# Mutating a nanobody against an actinomycete polyketide cyclase

The target is an Actinomycetes protein annotated as "polyketide cyclase / dehydrase and lipid transport", or possibly one domain of it.

Target sequence: MITVDHVAGFPHAPGTVFAVLSDIAGYPAWQSDVLEARVEGPLREGAPVSQVRKVMGRRTELDLTVDDYVPGEQITLRTAPGARPGVTQKYAVRQSGDGCEVEFRLELDGVPRMAEHLVRAQLGKQVPLLFERLGALLEA

Starting nanobody, numbered sequentially rather than by an antibody scheme: QLQLVESGGGLVQAGGSLRLSCTASGSYLVIGWFRQGPGKEREFVAYIIRKDGPTYYADSVKGRFTISRDNAKNTLYLQMNSLKSEDTAVYYCAAVDSANIFYAVWGKGTRVTVSS

A model of the two together, with the target as the first chain:
């Protein structure tokens, strides 16, 4: 299992930033490899989520569920146990000075052993850029 | 669409050497070797990331095996030296291409038998 953690600060209120983090349909605006994303029905614990990602020219579909949902504070998107790939995306926001701090954790399972070093290196570079794009989106 | 064809397997005496080849029909991000001994699970041997990228080896083969590439022929090699009976296995070439990093493409394998 590959795990990537990132912490980013923003000069915006926690609720403002969390509104973007929890706007699943809006993910393509700041997550560069997401083509489509949606939540079925109201956003709540257990809500089904789908994401379509384009990875190296290929369309990959993920079926996830909302988990650990605390409005204004945290949200997790998680594939079913045993899914391949197994994906968990955790977002948490807390007050930090006049702004906020976002904690992000990606857990990725089912990556072939031979690809682990490459994938970890790519995610370590790409995840910070995702939060730079989020910052740019918040200033728009 | 990516296809891998292994060759070079055979019978060799302990202490001997053998070179395996794997020809790829397209591009990939990572390519390497796995092996499956009699009654054992398939295990990692070595891989190389992209052209001239880092190489990685299983501890059991470090210092004895060398992975390398001929990019003009799109061919991967495994030079196996100081062979031991525990190296007896079917050796599989495997690659991950850019189209789907979650799935490896596998060759059919080539058999290596090390006799004592």
């Amino acid at each position: 299992m590959i795990t990537v953690d990132h912490v980013a600060g923003f000069p915006h209120a926690p609720g403002t930033v969390f509104a973007v983090l929890s706007d699943i349909a809006g993910y393509p605006a700041w997550q560069s490899d997401v083509l489509e994303a949606r939540v079925e029905g109201p956003l709540r614990e257990g809500a089904p989520v789908s994401q379509v990602r384009k990875v190296m020219g290929r369309r990959t579909e993920l079926d996830l569920t909302v988990d650990d949902y605390v409005p204004g504070e945290q949200i997790t998107l998680r594939t079913a146990p045993g899914a391949r790939p197994g994906v968990t995306q955790k977002y948490a926001v807390r007050q930090s000075g006049d702004g906020c701090e976002v904690e992000f954790r990606l857990e990725l399972d089912g990556v072939p052993r031979m690809a682990e070093h490459l994938v970890r290196a790519q995610l370590g570079k790409q995840v910070p850029l995702l939060f730079e794009r989020l910052g740019a989106l918040l200033e728009a | 669409q990516l296809q891998l064809v292994e060759s070079g397997g055979g019978l060799v005496q302990a202490g001997g050497s053998l070179r395996l080849s794997c020809t790829a029909s397209g591009s990939y991000l990572v390519i390497g070797w796995f092996r499956q001994g009699p009654g054992k699970e398939r295990e990692f041997v070595a891989y190389i990331i992209r052209k001239d990228g880092p190489t990685y080896y299983a501890d059991s083969v470090k210092g004895r095996f060398t992975i390398s590439r001929d990019n003009a022929k799109n061919t991967l090699y495994l030079q196996m030296n100081s062979l031991k009976s525990e190296d007896t296995a079917v050796y599989y070439c495997a690659a991950v291409d850019s189209a789907n990093i979650f799935y490896a493409v596998w060759g059919k394998g080539t058999r290596v038998t090390v006799s004592s």

All structures and effects on binding described here are computed, and none has been tested by experiment.

## Trial 1

S98A+I101V scores about level with the starting design, which remains the parent, the best design so far. Both mutations trim the binder's third binding loop, CDR3, removing a hydroxyl and a methyl group respectively. Neither design has a reliably modeled position on the target, so no contacts can be compared.

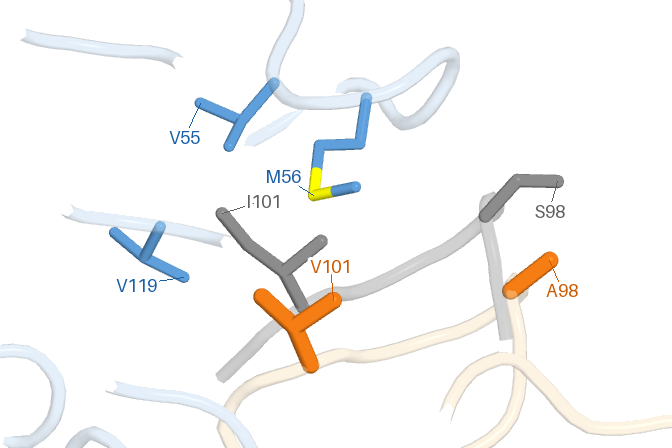
S98A+I101V near target V55, M56 and V119, with old side chains gray, new ones orange and target residues blue. Here and below, any dashes link polar atoms that lie close in one sampled model; the description keeps to bonds found in a majority of the models.

## Trial 2

V30W+I31Y is predicted to impair binding. Two aliphatic residues at the end of the binder's CDR1 become large aromatics. The bulk may crowd the loop or its surroundings, but with both designs placed uncertainly, that is only an inference.

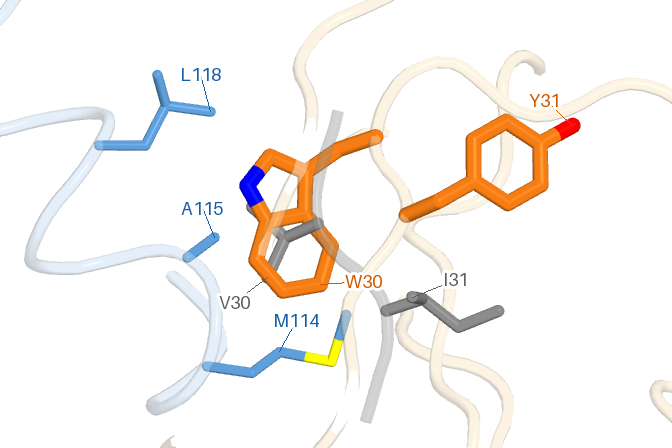
V30W+I31Y near target M114, A115 and L118.

## Trial 3

T55K+A99N roughly ties with the parent and is set aside. It adds a positive charge at the end of CDR2 and an amide in CDR3. Both groups can make polar contacts, yet no dependable binding arrangement emerges.

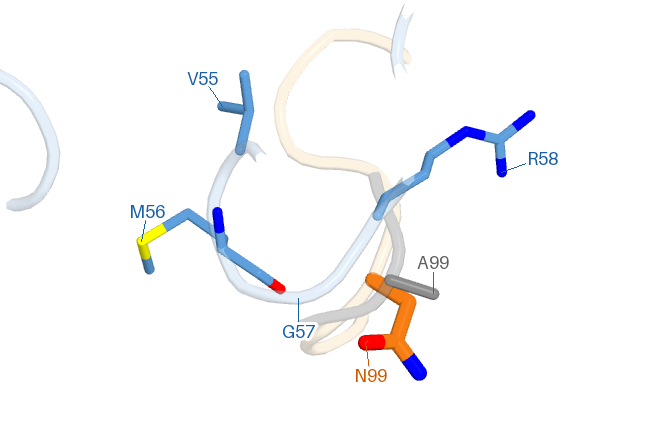
A99N near target V55, M56, G57 and R58.

## Trial 4

Y56L+F102L is inferior by the score. Leucine replaces one aromatic residue just after CDR2 and another in CDR3, offering nonpolar surface without a broad, flat ring. The docking remains uncertain, and the loss cannot be assigned to either position.

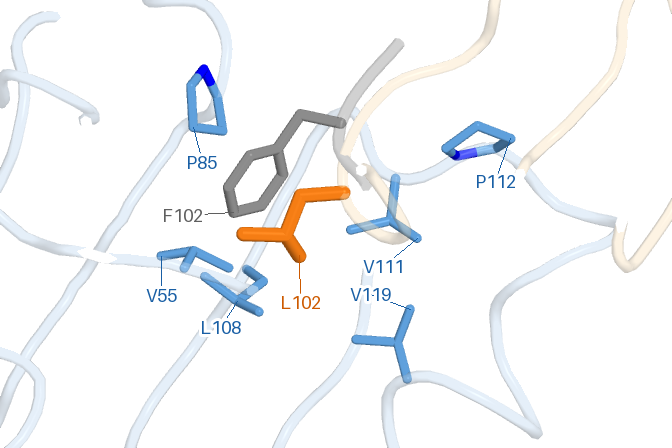
F102L near target V55, P85, L108 and V111.

## Trial 5

S98A+A99N leaves predicted binding essentially unchanged, and the parent stays. The pair shifts a polar side chain one step along CDR3 without settling the nanobody on the target. Each mutation has now appeared with two different partners and shown no benefit.

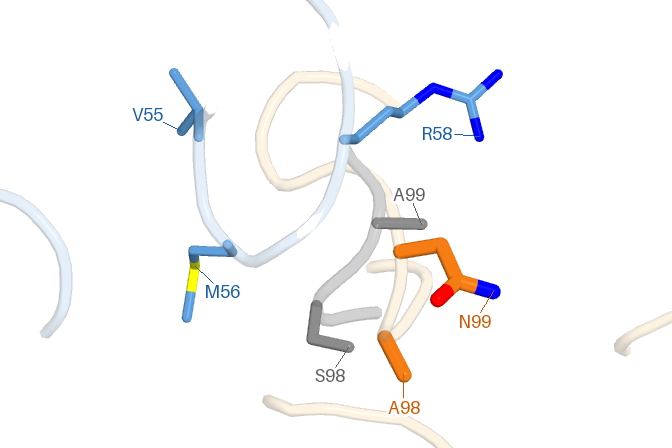
S98A+A99N near target V55, M56 and R58.

## Trial 6

A99D scores on a par with the parent and is not kept. Aspartate gives CDR3 an extra negative charge, but that alone does not produce a well-defined complex.

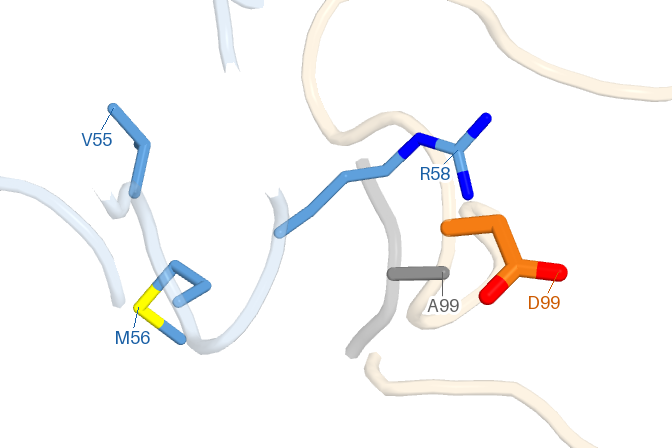
A99D near target V55, M56 and R58.

## Trial 7

T55K alone makes no appreciable difference to the score. As in trial 3, a long, charged lysine appears tolerated in place of the short threonine, while the binder's placement stays unresolved. The starting design is still the parent.

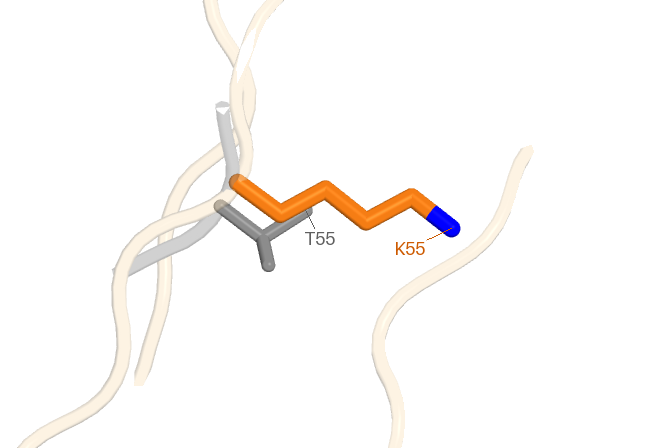
T55K, with no target residue close enough to be drawn.

## Trial 8

P54R+A104Q is predicted to stabilize the complex and becomes the parent. For the first time, the nanobody has a well-defined position. Its Q104 lies against target P112 and M114, where a loop enters a helix, while its R54 makes no consistent contact with the target.

Glutamine reaches farther than alanine, and its methylene groups can rest on nonpolar neighbors. That makes Q104 a plausible contributor, although the paired change does not isolate it.

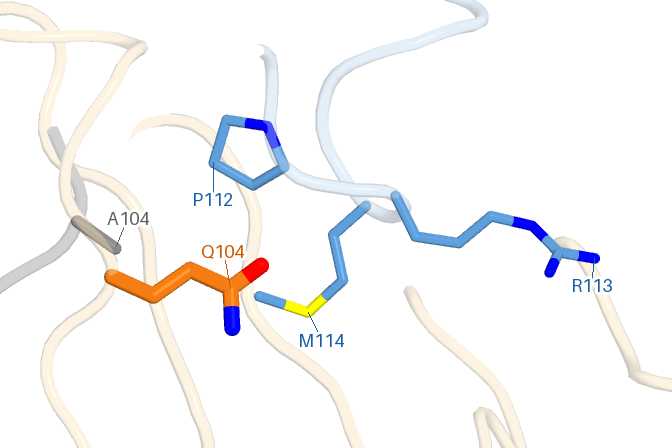
A104Q near target P112, R113 and M114.

## Trial 9

F102H+Q104I scores below the new parent. Binder F102 had nestled against target P85, L108, G110 and V111, and Q104 against P112 and M114. The variant can no longer be placed reliably. Histidine may be too polar for the first patch, or branched isoleucine may fit the second poorly.

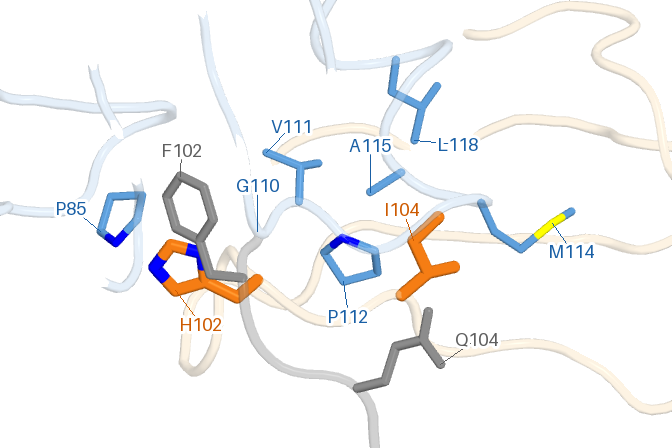
F102H+Q104I near target P85, G110, V111, P112 and M114.

## Trial 10

R54F+I101Y is about equal by the score, so the parent is retained. Binder I101 touches target V119, whereas the larger Y101 also reaches V55 and M56, and binder N100 comes to rest on target R58. Position 54 has no lasting target contact with either side chain. A broader footprint evidently need not improve the prediction.

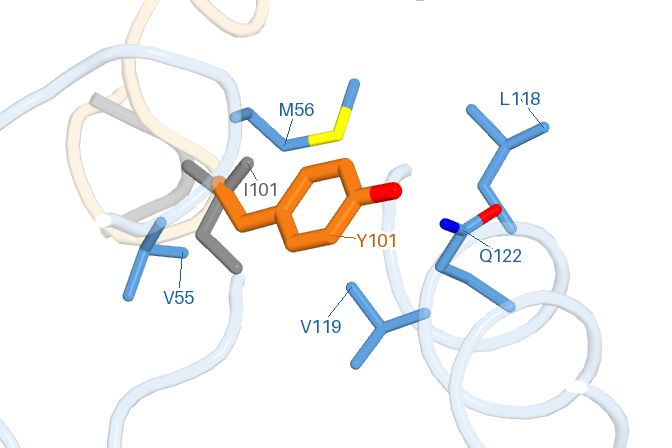
I101Y near target V55, M56, L118 and V119.

## Trial 11

Y47F is predicted to improve binding and is carried forward. Binder Y47, in the framework just before CDR2, sits against target M114 and hydrogen-bonds to H117. Phenylalanine keeps the M114 contact and gives up the bond.

This single mutation ties the gain to removal of the hydroxyl. Perhaps the hydrogen bond did not repay the cost of taking that group out of water, while a plain ring suits methionine's nonpolar side chain.

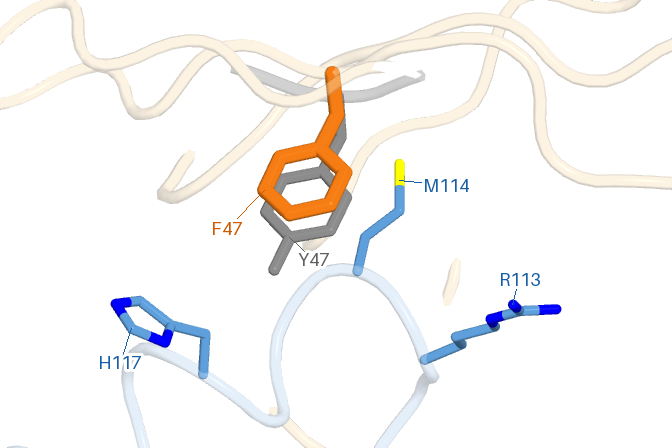
Y47F near target R113, M114 and H117.

## Trial 12

I101W+F102T is predicted to destabilize the complex. In this parent, binder I101 touches target M56. W101 instead spreads over V55, T60, P85 and V111 and hydrogen-bonds to T60. Binder T102 preserves the backbone hydrogen bond to target R84 and the P85 contact, but loses L108 and V111.

Tryptophan thus takes over part of the surface that phenylalanine covered. It may be a poor substitute there, though either mutation could cause the decline.

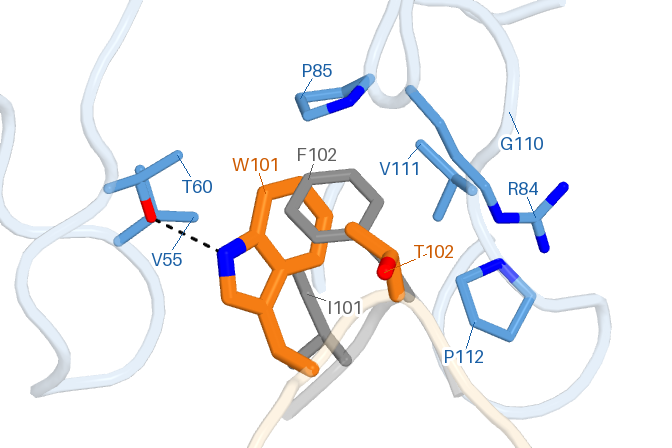
I101W+F102T near target V55, T60, R84, P85 and V111.

## Trial 13

A99N scores much like the parent and is dropped. Alanine and asparagine both merely graze target R58. The amide finds no hydrogen-bond partner on the target, consistent with this side chain contributing little.

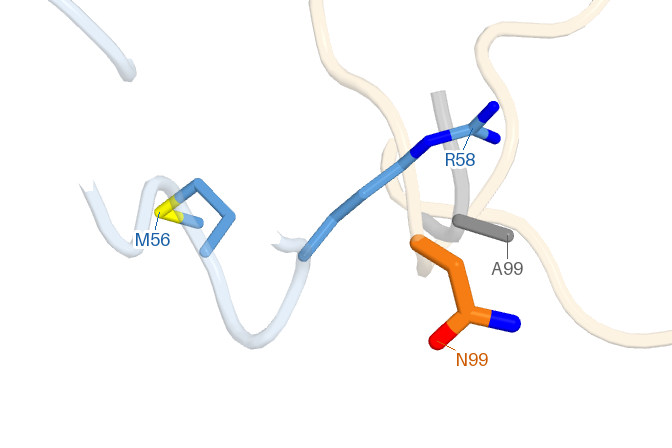
A99N near target M56 and R58.

## Trial 14

A95M+F102V scores far below the parent. Binder A95, at the base of CDR3, had only brushed target M114, while F102 lay against P85, L108 and V111 with a backbone hydrogen bond to R84. The variant has no trustworthy binding position. Valine may be too short to cover that patch, and methionine may overfill the space at 95.

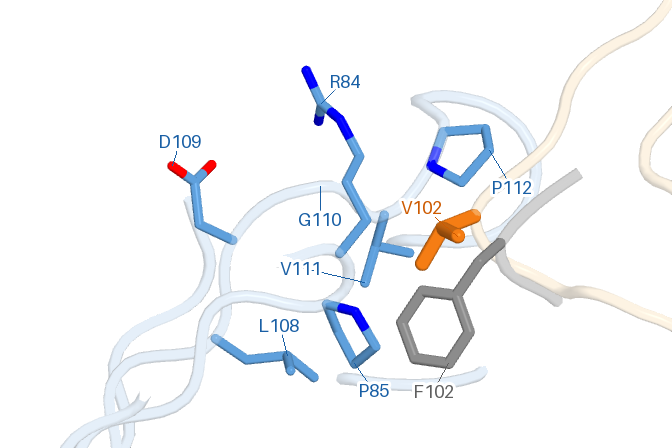
F102V near target R84, P85, L108 and V111.

## Trial 15

V30F is predicted to impair binding severely. Binder V30 fits against M114 and A115 on the target helix, and this mutation alone is enough to make the docking uncertain. The likely explanation is too little room for a ring, which also agrees with the decline when tryptophan occupied this position in trial 2.

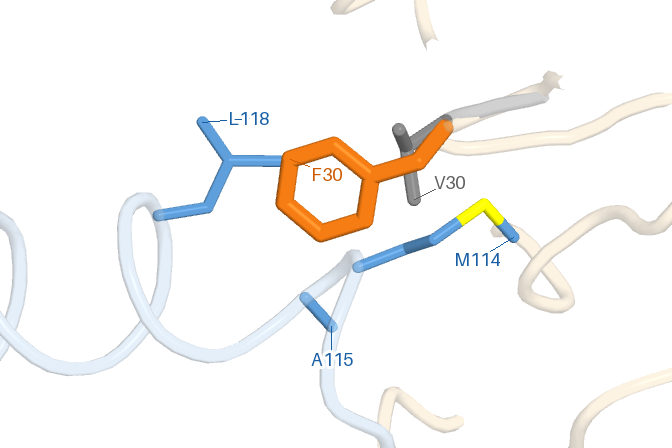
V30F laid onto the parent's pose, near target M114, A115 and L118.

## Trial 16

G32E+F102H is greatly inferior by the score. In the parent, binder G32 lightly touches target M114, and F102 covers P85, L108 and V111. The variant loses this defined arrangement. Glutamate may force bulk and charge beside the methionine, while histidine again offers a polar ring to a nonpolar patch. Their separate costs are unknown.

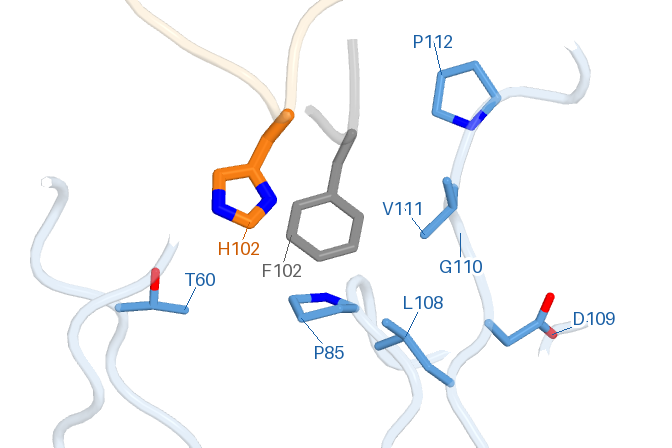
F102H laid onto the parent's pose, near target P85, L108, G110 and V111.

## Trial 17

V30T+A99D scores above the parent and replaces it. Binder T30 still rests on target M114, loses valine's contact with A115, and gains a hydrogen bond to the M114 backbone. Binder D99, like the alanine before it, only skims target R58.

Threonine is close to valine in size, so it can supply a hydroxyl where aromatic rings seem too large. Aspartate might add some attraction to the arginine. Its neutral result in trial 6 came before the complex was well defined, so a contribution here cannot be excluded.

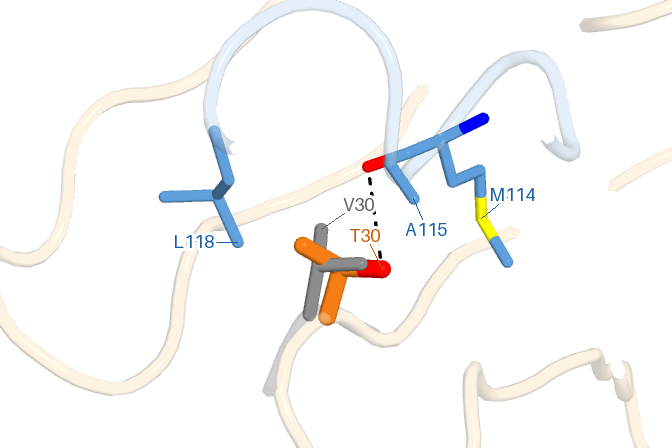
V30T near target M114, A115 and L118.

## Trial 18

I101V+Y103R is far superior by the score, and both mutations are kept. The shorter binder V101 retains target M56 but releases V55, while R103, like the tyrosine it replaces, has only glancing contact with target P112. Nearby, binder N100 gains a hydrogen bond to target R58.

The mutations may let CDR3 settle in a way that favors this bond. Their own contacts do not explain so large a gain, and neither can be credited alone.

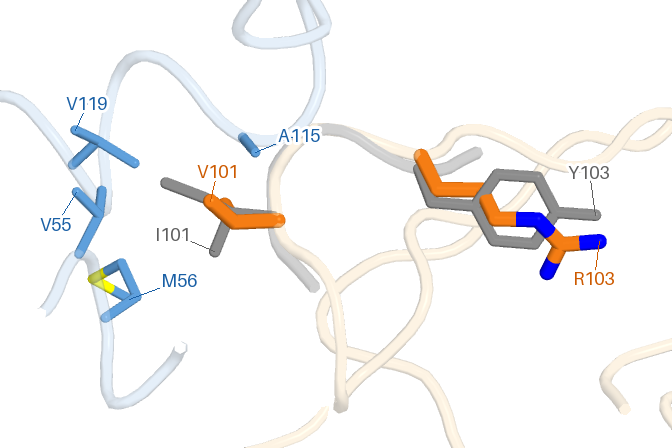
I101V+Y103R near target V55, M56, A115 and V119.

## The final design and what the target favors

The best design comes from trial 18 and scores far above the start. It carries V30T+Y47F+P54R+A99D+I101V+Y103R+A104Q, and its interface is modeled with confidence.

Final sequence: QLQLVESGGGLVQAGGSLRLSCTASGSYLTIGWFRQGPGKEREFVAFIIRKDGRTYYADSVKGRFTISRDNAKNTLYLQMNSLKSEDTAVYYCAAVDSDNVFRQVWGKGTRVTVSS

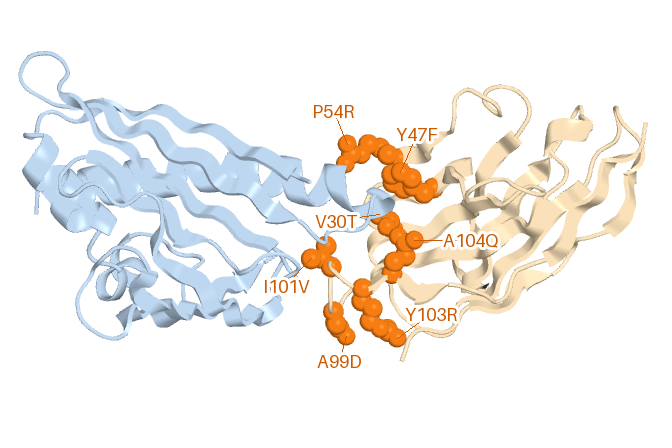
The whole final complex, with the target pale blue, the binder pale orange and side chains that differ from the start as orange spheres.

The predictions favor a binder that surrounds target M114 with closely fitting, largely nonpolar surface. Binder T30, F34, F47, V96 and Q104 all touch this residue, while F44 and I49 meet target R113 and L118 along the same helix. Phenylalanine is preferred to tyrosine at binder position 47. Position 30 appears to need a compact side chain, with threonine offering a hydrogen bond to the target backbone. Glutamine at 104 spans target P112 and M114, although its support comes from paired mutations.

The neighboring patch of target V55, P85, L108, G110 and V111 appears to favor a large, nonpolar ring at binder position 102. Every variant replacing F102 scores lower, though each also carries another mutation. Beside it, a modest aliphatic residue at 101 suffices to touch target M56, and binder D99 and N100 engage target R58 through hydrogen bonds, a backbone bond in the case of D99. Binder R54 and R103 arrive with predicted gains but have no clear direct role at the interface.

The predictions argue against aromatic bulk at binder position 30 and against smaller or more polar replacements for F102. More tentatively, they discourage large or charged residues at 32 and 95, close to target M114. Larger rings at 101 widen the contact without improving the designs that carry them, so a good fit appears to matter more than added contact.